Client: The site centres on a loop phenylalanine, with a cluster of arginines nearby, in a DUF6998 domain-containing protein from a Chloroflexia bacterium.

The target sequence is: MDELRARKLIRSANNPVADYAEGLVAAKLDLTLAPGATPGYDAIGRDGTKYQIKARRLRPERPSRQLSAIRNLEKGSFDQLIVVLFDQTFNIEEMWQLPFDVVRDYATYRSHVNAHILNARGAVLADPRSRRLV

The starting nanobody is: EVQLVESGGGLVQPGGSLRLSCAASGYTSSIIMMGWYRQAPGKGREFVAAIFDGGTTFYADSVKGRFTISRDNSKNTVYLQMNSLRAEDTAVYYCAASTGDDGEPEYWGQGTQVTVSS

Predicted structure:
């Protein structure tokens, strides 16, 4: 098996943007970070609420707000999604809390990645169940 | 469409220094992050350092203050200056690059061996 192909199938546990965002969110919401191999969520609150955390840097010349793929969304493994949108210098520009039901309602299944994709813009952020934290 | 070639690995005594280089070629205008990961025998690959197109850098806690990442934008080359090397720094070091703003590595080099041993 091509080593490069095997590595593309096994995501790095040490994504610096994801790790940074997880630390910021955990500090802000008083969460405990899950061990790096924990499937389905990244952090847990004192009340047992399970959090998935996704982050993206925003650039004016490449204005996509598409988040990384959400695997096995149908399993309902998290209760809340925290979206962190950084500016070009990695300061927080926006932070949103989306309940699982909102994520399920707006995320689109994409067969070529066998996962759901959510764009952090428009109707999903305008949904009354969505809450802006920053 | 992006190729990464590392160089500069070798054998060095504890307390010594090495400088790794990674040259990117191909469709390099889309690269927004370059960085270094390492893998010791029998262990998973771990993050070492990254630099983004705006100059922001990230370091693993284990290397802060000892390692410095830098980039020569005109040559699409990144460097990792490794000072005060320790036995636990022994690993294969991989250059990585990303075109995505989520920071996920997409392209990898073949790796260069760094061995810290007396």
């Amino acid at each position: 098996m091509d080593e490069l192909r095997a590595r593309k199938l096994i995501r790095s546990a040490n994504n610096p943007v994801a790790d940074y965002a997880e630390g910021l969110v955990a500090a802000k919401l008083d969460l405990t970070l899950a061990p790096g191999a924990t499937p389905g969520y990244d952090a847990i609150g004192r009340d047992g609420t399970k959090y998935q955390i996704k982050a993206r840097r925003l650039r004016p010349e490449r204005p996509s707000r598409q988040l990384s793929a959400i695997r096995n969304l149908e399993k309902g493994s998290f209760d809340q999604l925290i979206v962190v949108l950084f500016d070009q210098t990695f300061n927080i520009e926006e932070m949103w809390q989306l309940p699982f039901d909102v994520v399920r309602d707006y995320a689109t299944y994409r067969s070529h990645v066998n996962a759901h994709i959510l764009n952090a813009r428009g109707a999903v952020l305008a949904d009354p169940r969505s809450r802006r934290l920053v | 469409e992006v190729q990464l070639v590392e160089s500069g690995g070798g054998l060095v005594q504890p307390g010594g220094s090495l400088r790794l280089s990674c040259a990117a070629s191909g469709y390099t205008s889309s690269i927004i992050m370059m960085g270094w990961y390492r893998q010791a025998p029998g262990k998973g690959r771990e993050f070492v350092a990254a630099i983004f197109d705006g100059g922001t850098t990230f370091y693993a806690d284990s290397v802060k203050g000892r390692f410095t990442i830098s980039r020569d934008n005109s040559k699409n080359t990144v460097y990792l200056q490794m000072n005060s090397l320790r036995a636990e720094d022994t690993a294969v070091y991989y250059c990585a690059a990303s075109t995505g703003d989520d920071g996920e590595p997409e392209y990898w080099g073949q790796g260069t061996q760094v061995t810290v041993s007396s």

How do they meet?

Consultant: Every structure and binding outcome here is computed, and none is measured. Numbering runs sequentially along each chain, not by an antibody scheme. That phenylalanine, F90, forms a hydrophobic patch with target P16, V17 and Y20, covered by the binder's CDR2 residues F52, T56 and F58. Binder D53 and D101 form salt bridges with target R57 and R59, while framework Y37 and F47 rest against target N14.

Client: Does G103L, in CDR3, improve complementarity at the interface?

Consultant: No, predicted binding worsens. Glycine grazes target N15, P16 and V17. Leucine packs against V17, but the pose shifts: binder D101 loses its packing and salt bridge with target R57, and binder D102 its backbone hydrogen bond to N15. Those losses probably outweigh the gain, and the starting design remains the incumbent.

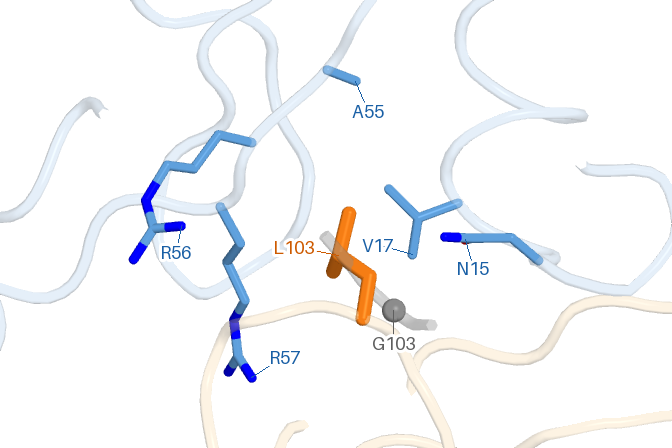
G103L, with the old residue in gray, the new side chain in orange and target N15, V17, R56 and R57 in blue. Here and below, any dashes link polar atoms that lie close in one sampled model; the text counts only contacts that most of the models share.

Client: How would you characterise the impact of E104S on the bound state?

Consultant: Its predicted stability is about the same, so E104 stays. Serine keeps this CDR3 position's hydrogen bond to target N15, which apparently needs no charge. The pose shifts, and binder D102 gains a hydrogen bond to N15.

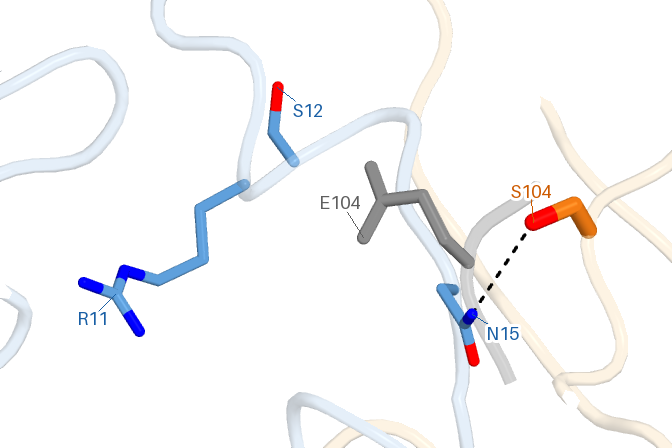
E104S with target R11, S12 and N15.

Client: The F52D mutant and the incumbent bind about equally. True or false?

Consultant: False; the mutant is predicted to bind far worse. The ring lies against target V17 and F90, whereas aspartate yields no reliable pose. A charge is probably costly to bury on that greasy surface.

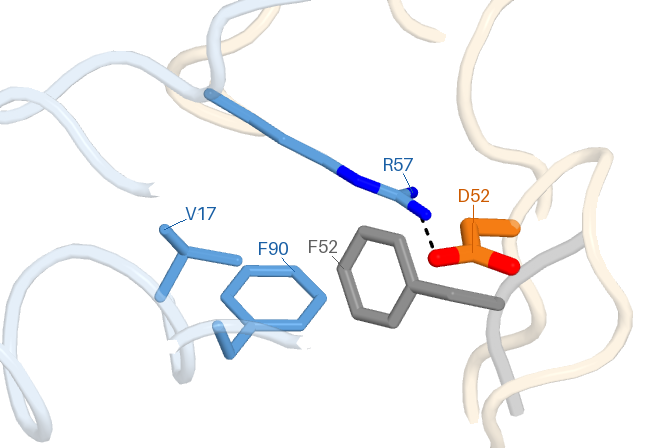
F52D with target V17, R57 and F90.

Client: Briefly, what is the expected effect of E104D?

Consultant: Essentially none, and it is not kept. The shorter acid only brushes target N15, suggesting that glutamate's hydrogen bond there contributes little.

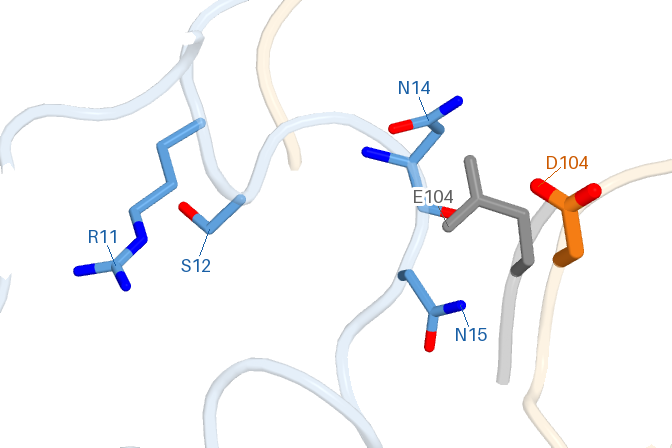
E104D with target R11, S12, N14 and N15.

Client: Does G103K improve the fit?

Consultant: Yes, predicted binding improves, and this mutant becomes the incumbent. Of glycine's faint contacts, lysine retains only target N15. The pose shifts, binder D101 loses target R59, and binder D53 approaches the like-charged target E61. These contacts do not explain the gain.

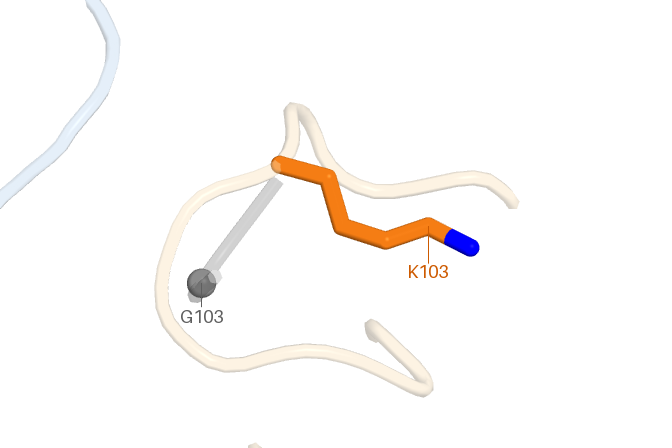
G103K, with the old binder laid onto the new pose and no target residue close enough to draw.

Client: What do D53S, T99L and E104D together do to the bound state?

Consultant: It is greatly destabilised in the prediction, with no dependable pose. In CDR3, T99 only skims target R62 and E104 has no steady partner. Losing D53's salt bridges to target R57 and R59 is therefore a plausible cause, though it is not isolated.

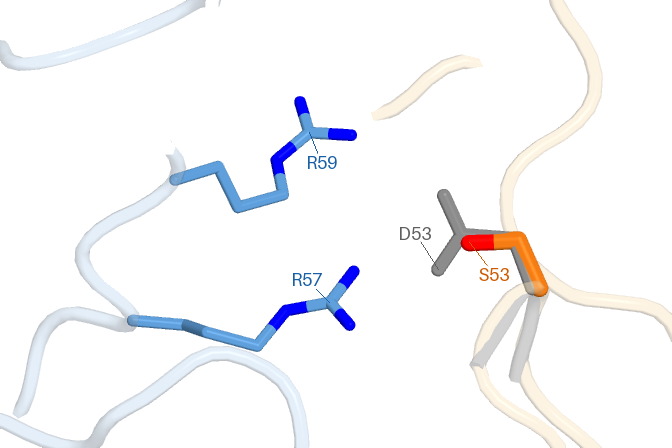
D53S with target R57 and R59, the mutant laid onto the earlier design's pose.

Client: A mutant with I32V, G54S and G100S binds about as well as the incumbent. True or false?

Consultant: False; it is predicted to bind better, and all three mutations carry forward. In CDR2, G54 only grazes target R57, whereas serine hydrogen-bonds to the target's Q88 backbone and packs against T89. In CDR1, the smaller V32 loosens I32's contact with target R59. In CDR3, S100 makes no steady contact, like the glycine before it, while D102 gains a salt bridge to target R56. The new polar contacts may explain the gain, but no single mutation can take the credit.

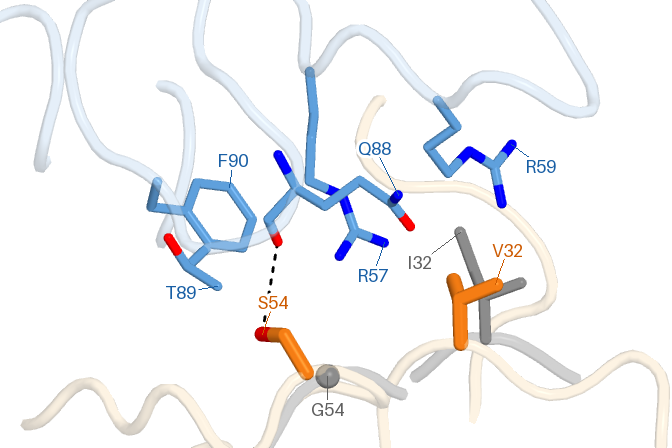
G54S and I32V with target R57, R59, Q88, T89 and F90.

Client: What should I expect from A50L?

Consultant: It is expected to diminish binding. This CDR2 alanine has no steady contact. Leucine reaches target P16, but the pose shifts and binder F58 loses that same proline. Binder F47 gains target I10 and binder D101 regains its salt bridge to target R59, yet the extra bulk seems to disturb more than it adds.

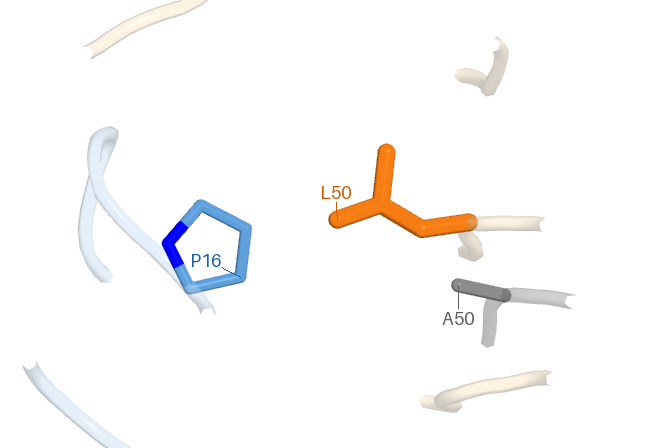
A50L with target P16.

Client: Do S54N, T56E and D102T improve complementarity?

Consultant: No, predicted binding is far worse. Asparagine keeps the bond to the target's Q88 backbone but loses packing on T89. Glutamate lies against target T89 and F90 without threonine's hydrogen bond to the T89 backbone. Binder T102 touches target R56 but cannot form a salt bridge, and binder F58 leaves target P16. These losses may add up.

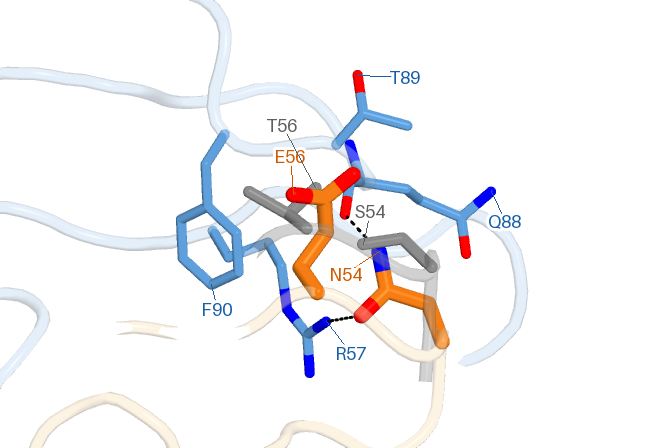
S54N and T56E with target R57, Q88, T89 and F90.

Client: How does F52R affect the bound state?

Consultant: The modelled complex is severely destabilised. Phenylalanine here covers target P16, V17 and F90, and arginine gives no credible pose. Since both charges fare badly, the patch appears to need a nonpolar partner.

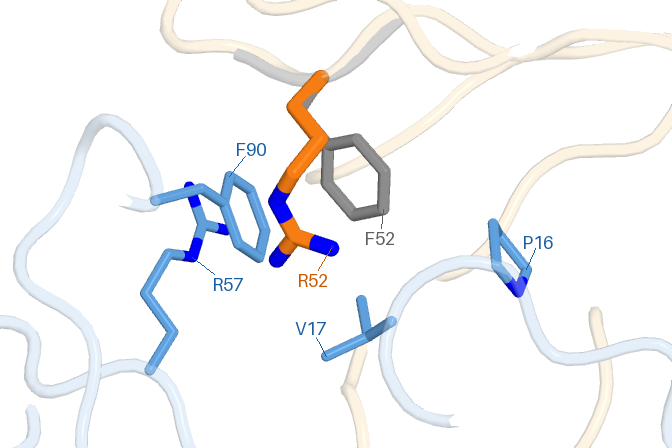
F52R with target P16, V17, R57 and F90, the mutant laid onto the earlier design's pose.

Client: Combining S54G, T56F and E104Y leaves binding about equal. True or false?

Consultant: False; predicted binding is far worse. Glycine gives up serine's contacts with target Q88 and T89. Phenylalanine still meets target F90 but lacks threonine's hydroxyl, and the bond to the T89 backbone disappears. Position 104 still has no steady partner, while binder V32 gains packing on target R59. Losing the bonds to the target backbone is a likely cause.

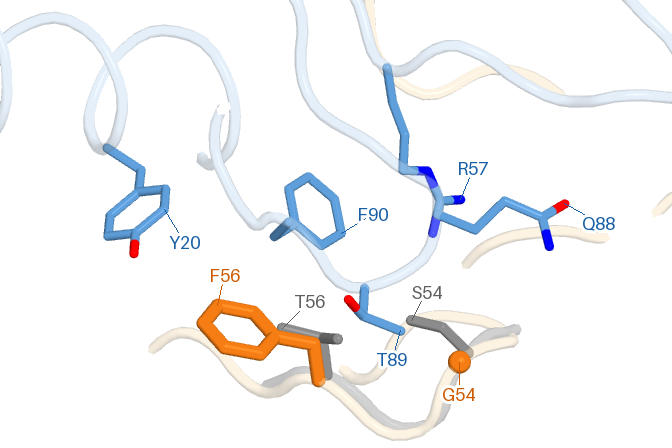
T56F and S54G with target Y20, Q88, T89 and F90.

Client: In short, what is the expected effect of M33W, K103G and E104R?

Consultant: They are expected to enhance binding, and this mutant becomes the incumbent. Neither residue at CDR1 position 33 makes steady contact. The restored G103 brushes target P16 and V17 as well as N15, and R104 just reaches N15. The pose shifts, however: binder D101 takes over the salt bridge to target R56 from D102, and gains a backbone-to-backbone hydrogen bond with target R57 and packing on R59. The benefit may be indirect, through reseating CDR3, and cannot be assigned to one mutation.

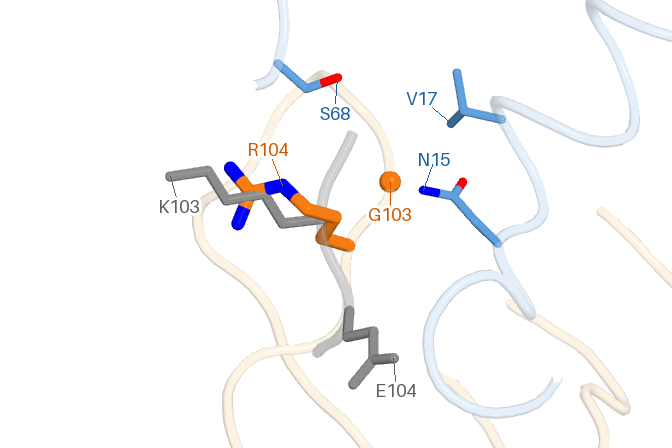
K103G and E104R with target N15, V17 and S68, the old binder laid onto the new pose.

Client: Does D101Q make the interface more complementary?

Consultant: No, computed binding worsens. Aspartate forms salt bridges with target R56, R57 and R59. Glutamine packs against these arginines, keeps the backbone bond and adds a hydrogen bond to R57, but it is neutral. That suggests the charge itself matters.

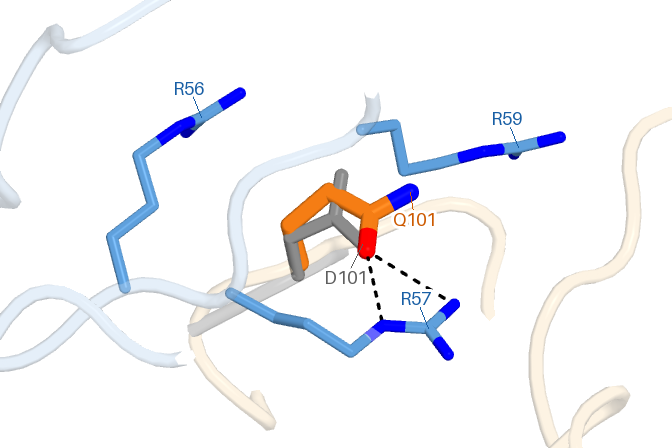
D101Q with target R56, R57 and R59.

Client: How would you characterise the bound state with V32D, F52W and D53L?

Consultant: It is predicted to be greatly destabilised, with no trustworthy pose. V32 only skims target R57 and R59, but leucine removes D53's salt bridge to R57, and tryptophan may be too large for F52's place against target V17 and F90. Their effects cannot be separated.

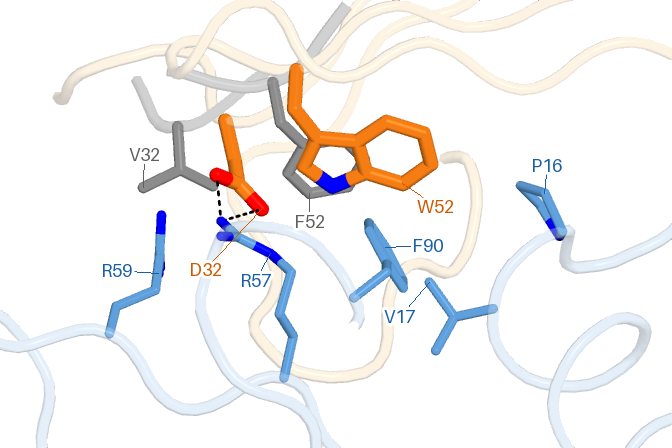
F52W and V32D with target P16, V17, R57, R59 and F90.

Client: The mutant carrying F58V, D101W and D102E roughly matches the incumbent. True or false?

Consultant: False; it is predicted to bind far worse, and its placement is uncertain. Valine probably cannot span target P16, Y20 and F90 as F58 does, and tryptophan removes the charge facing the target's arginines. Glutamate keeps D102's charge but lengthens a residue that contacts target N15 and R56. Any of these could contribute.

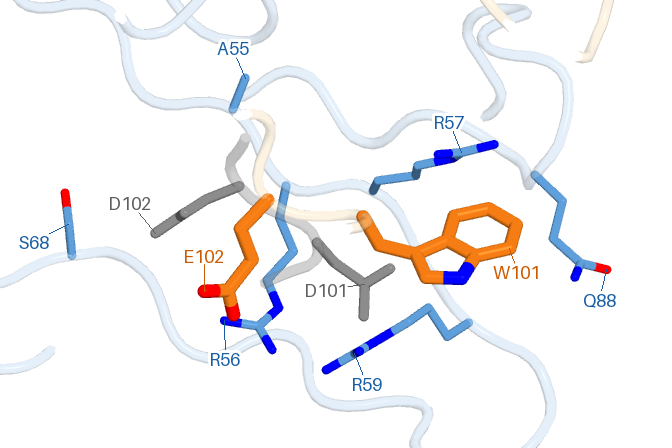
D101W and D102E with target R56, R57, R59 and S68.

Client: What is the expected effect of V32R, F52Y and D101W?

Consultant: They are expected to diminish binding sharply, and no reliable pose emerges. Arginine replaces a lightly touching valine near target R57 and R59 just as D101's salt bridges vanish, which may cause repulsion. Tyrosine also brings a hydroxyl toward target V17 and F90, though its own effect is unknown.

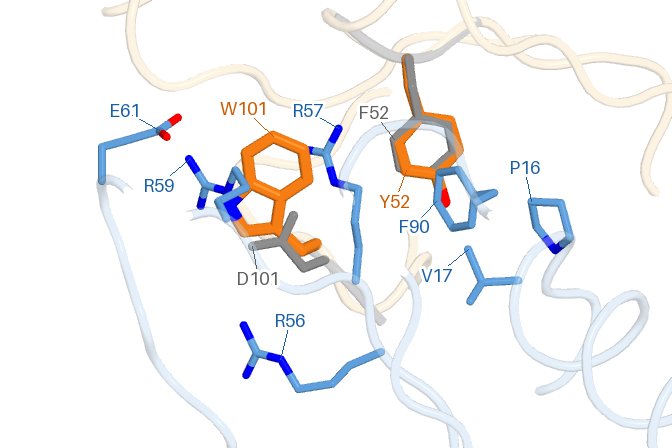
F52Y and D101W with target V17, R56, R57, R59 and F90, the mutant laid onto the earlier design's pose.

Client: Does F52D improve complementarity in the present incumbent?

Consultant: No, predicted binding is again far worse, without a dependable pose. The improvements elsewhere apparently cannot replace the ring's packing against target V17 and F90.

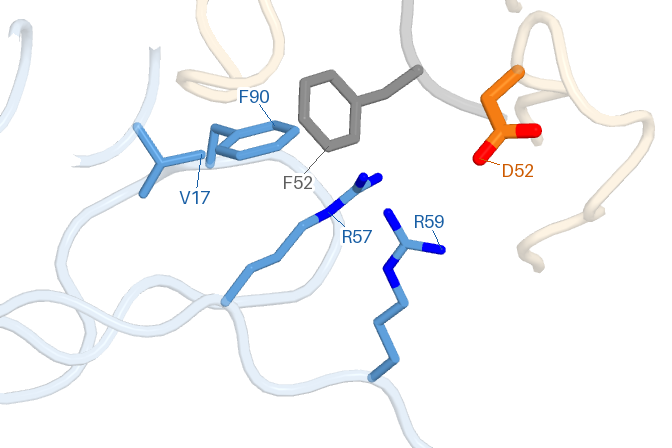
F52D with target V17, R57, R59 and F90.

Client: What happens to the bound state with D101L, D102G and R104G?

Consultant: It is strongly destabilised in the prediction, leaving no credible pose. Leucine cannot pair with the target's arginines as D101 does, and G102 has no side chain to lay against target R56. R104 only grazes target N15, but the added glycines may also make CDR3 too flexible.

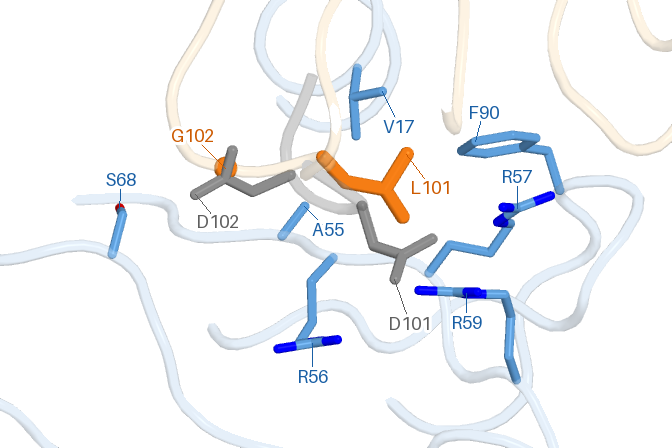
D101L and D102G with target R56, R57 and R59, the mutant laid onto the earlier design's pose.

Client: Which design comes out best overall?

Consultant: The one carrying I32V, M33W, G54S, G100S and E104R, with position 103 back to glycine. It is predicted to bind far better than the start, and its interface is modelled with confidence.

Its sequence is: EVQLVESGGGLVQPGGSLRLSCAASGYTSSIVWMGWYRQAPGKGREFVAAIFDSGTTFYADSVKGRFTISRDNSKNTVYLQMNSLRAEDTAVYYCAASTSDDGRPEYWGQGTQVTVSS

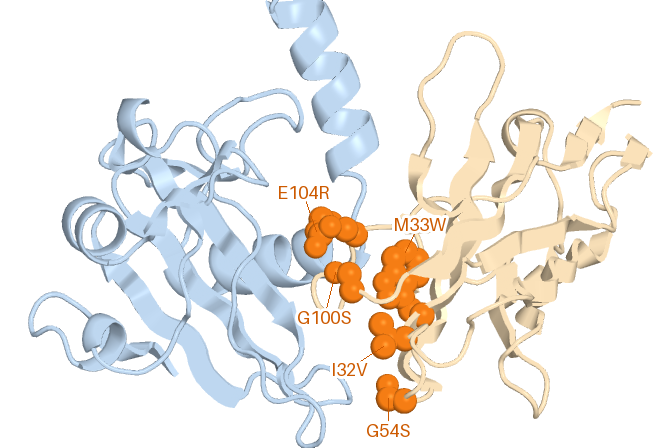
The whole final complex, with the target in pale blue, the binder in pale orange and side chains that differ from the start as orange spheres.

Client: So what does this target want from a binder?

Consultant: The predictions favor aromatic cover for its hydrophobic patch: binder F52 against target V17 and F90, and binder F58 against target P16, Y20 and F90. They favor acids facing its arginines, most clearly binder D101 among target R56, R57 and R59, and probably binder D53 beside R57.

Small hydroxyl side chains seem to suit binder positions 54 and 56, where serine bonds to the target's Q88 backbone and threonine rests on F90. Framework Y37, R45 and F47 hold target N14, while binder D102 contacts target N15 and R56. Position 104 tolerates several side chains, and mutations at 103 can shift the whole pose.

The predictions argue against either charge at binder position 52, leucine's bulk at 50 or 103, and a neutral residue at 101. A new hydrophobic contact appears not to pay when it displaces the existing aromatic packing or salt bridges.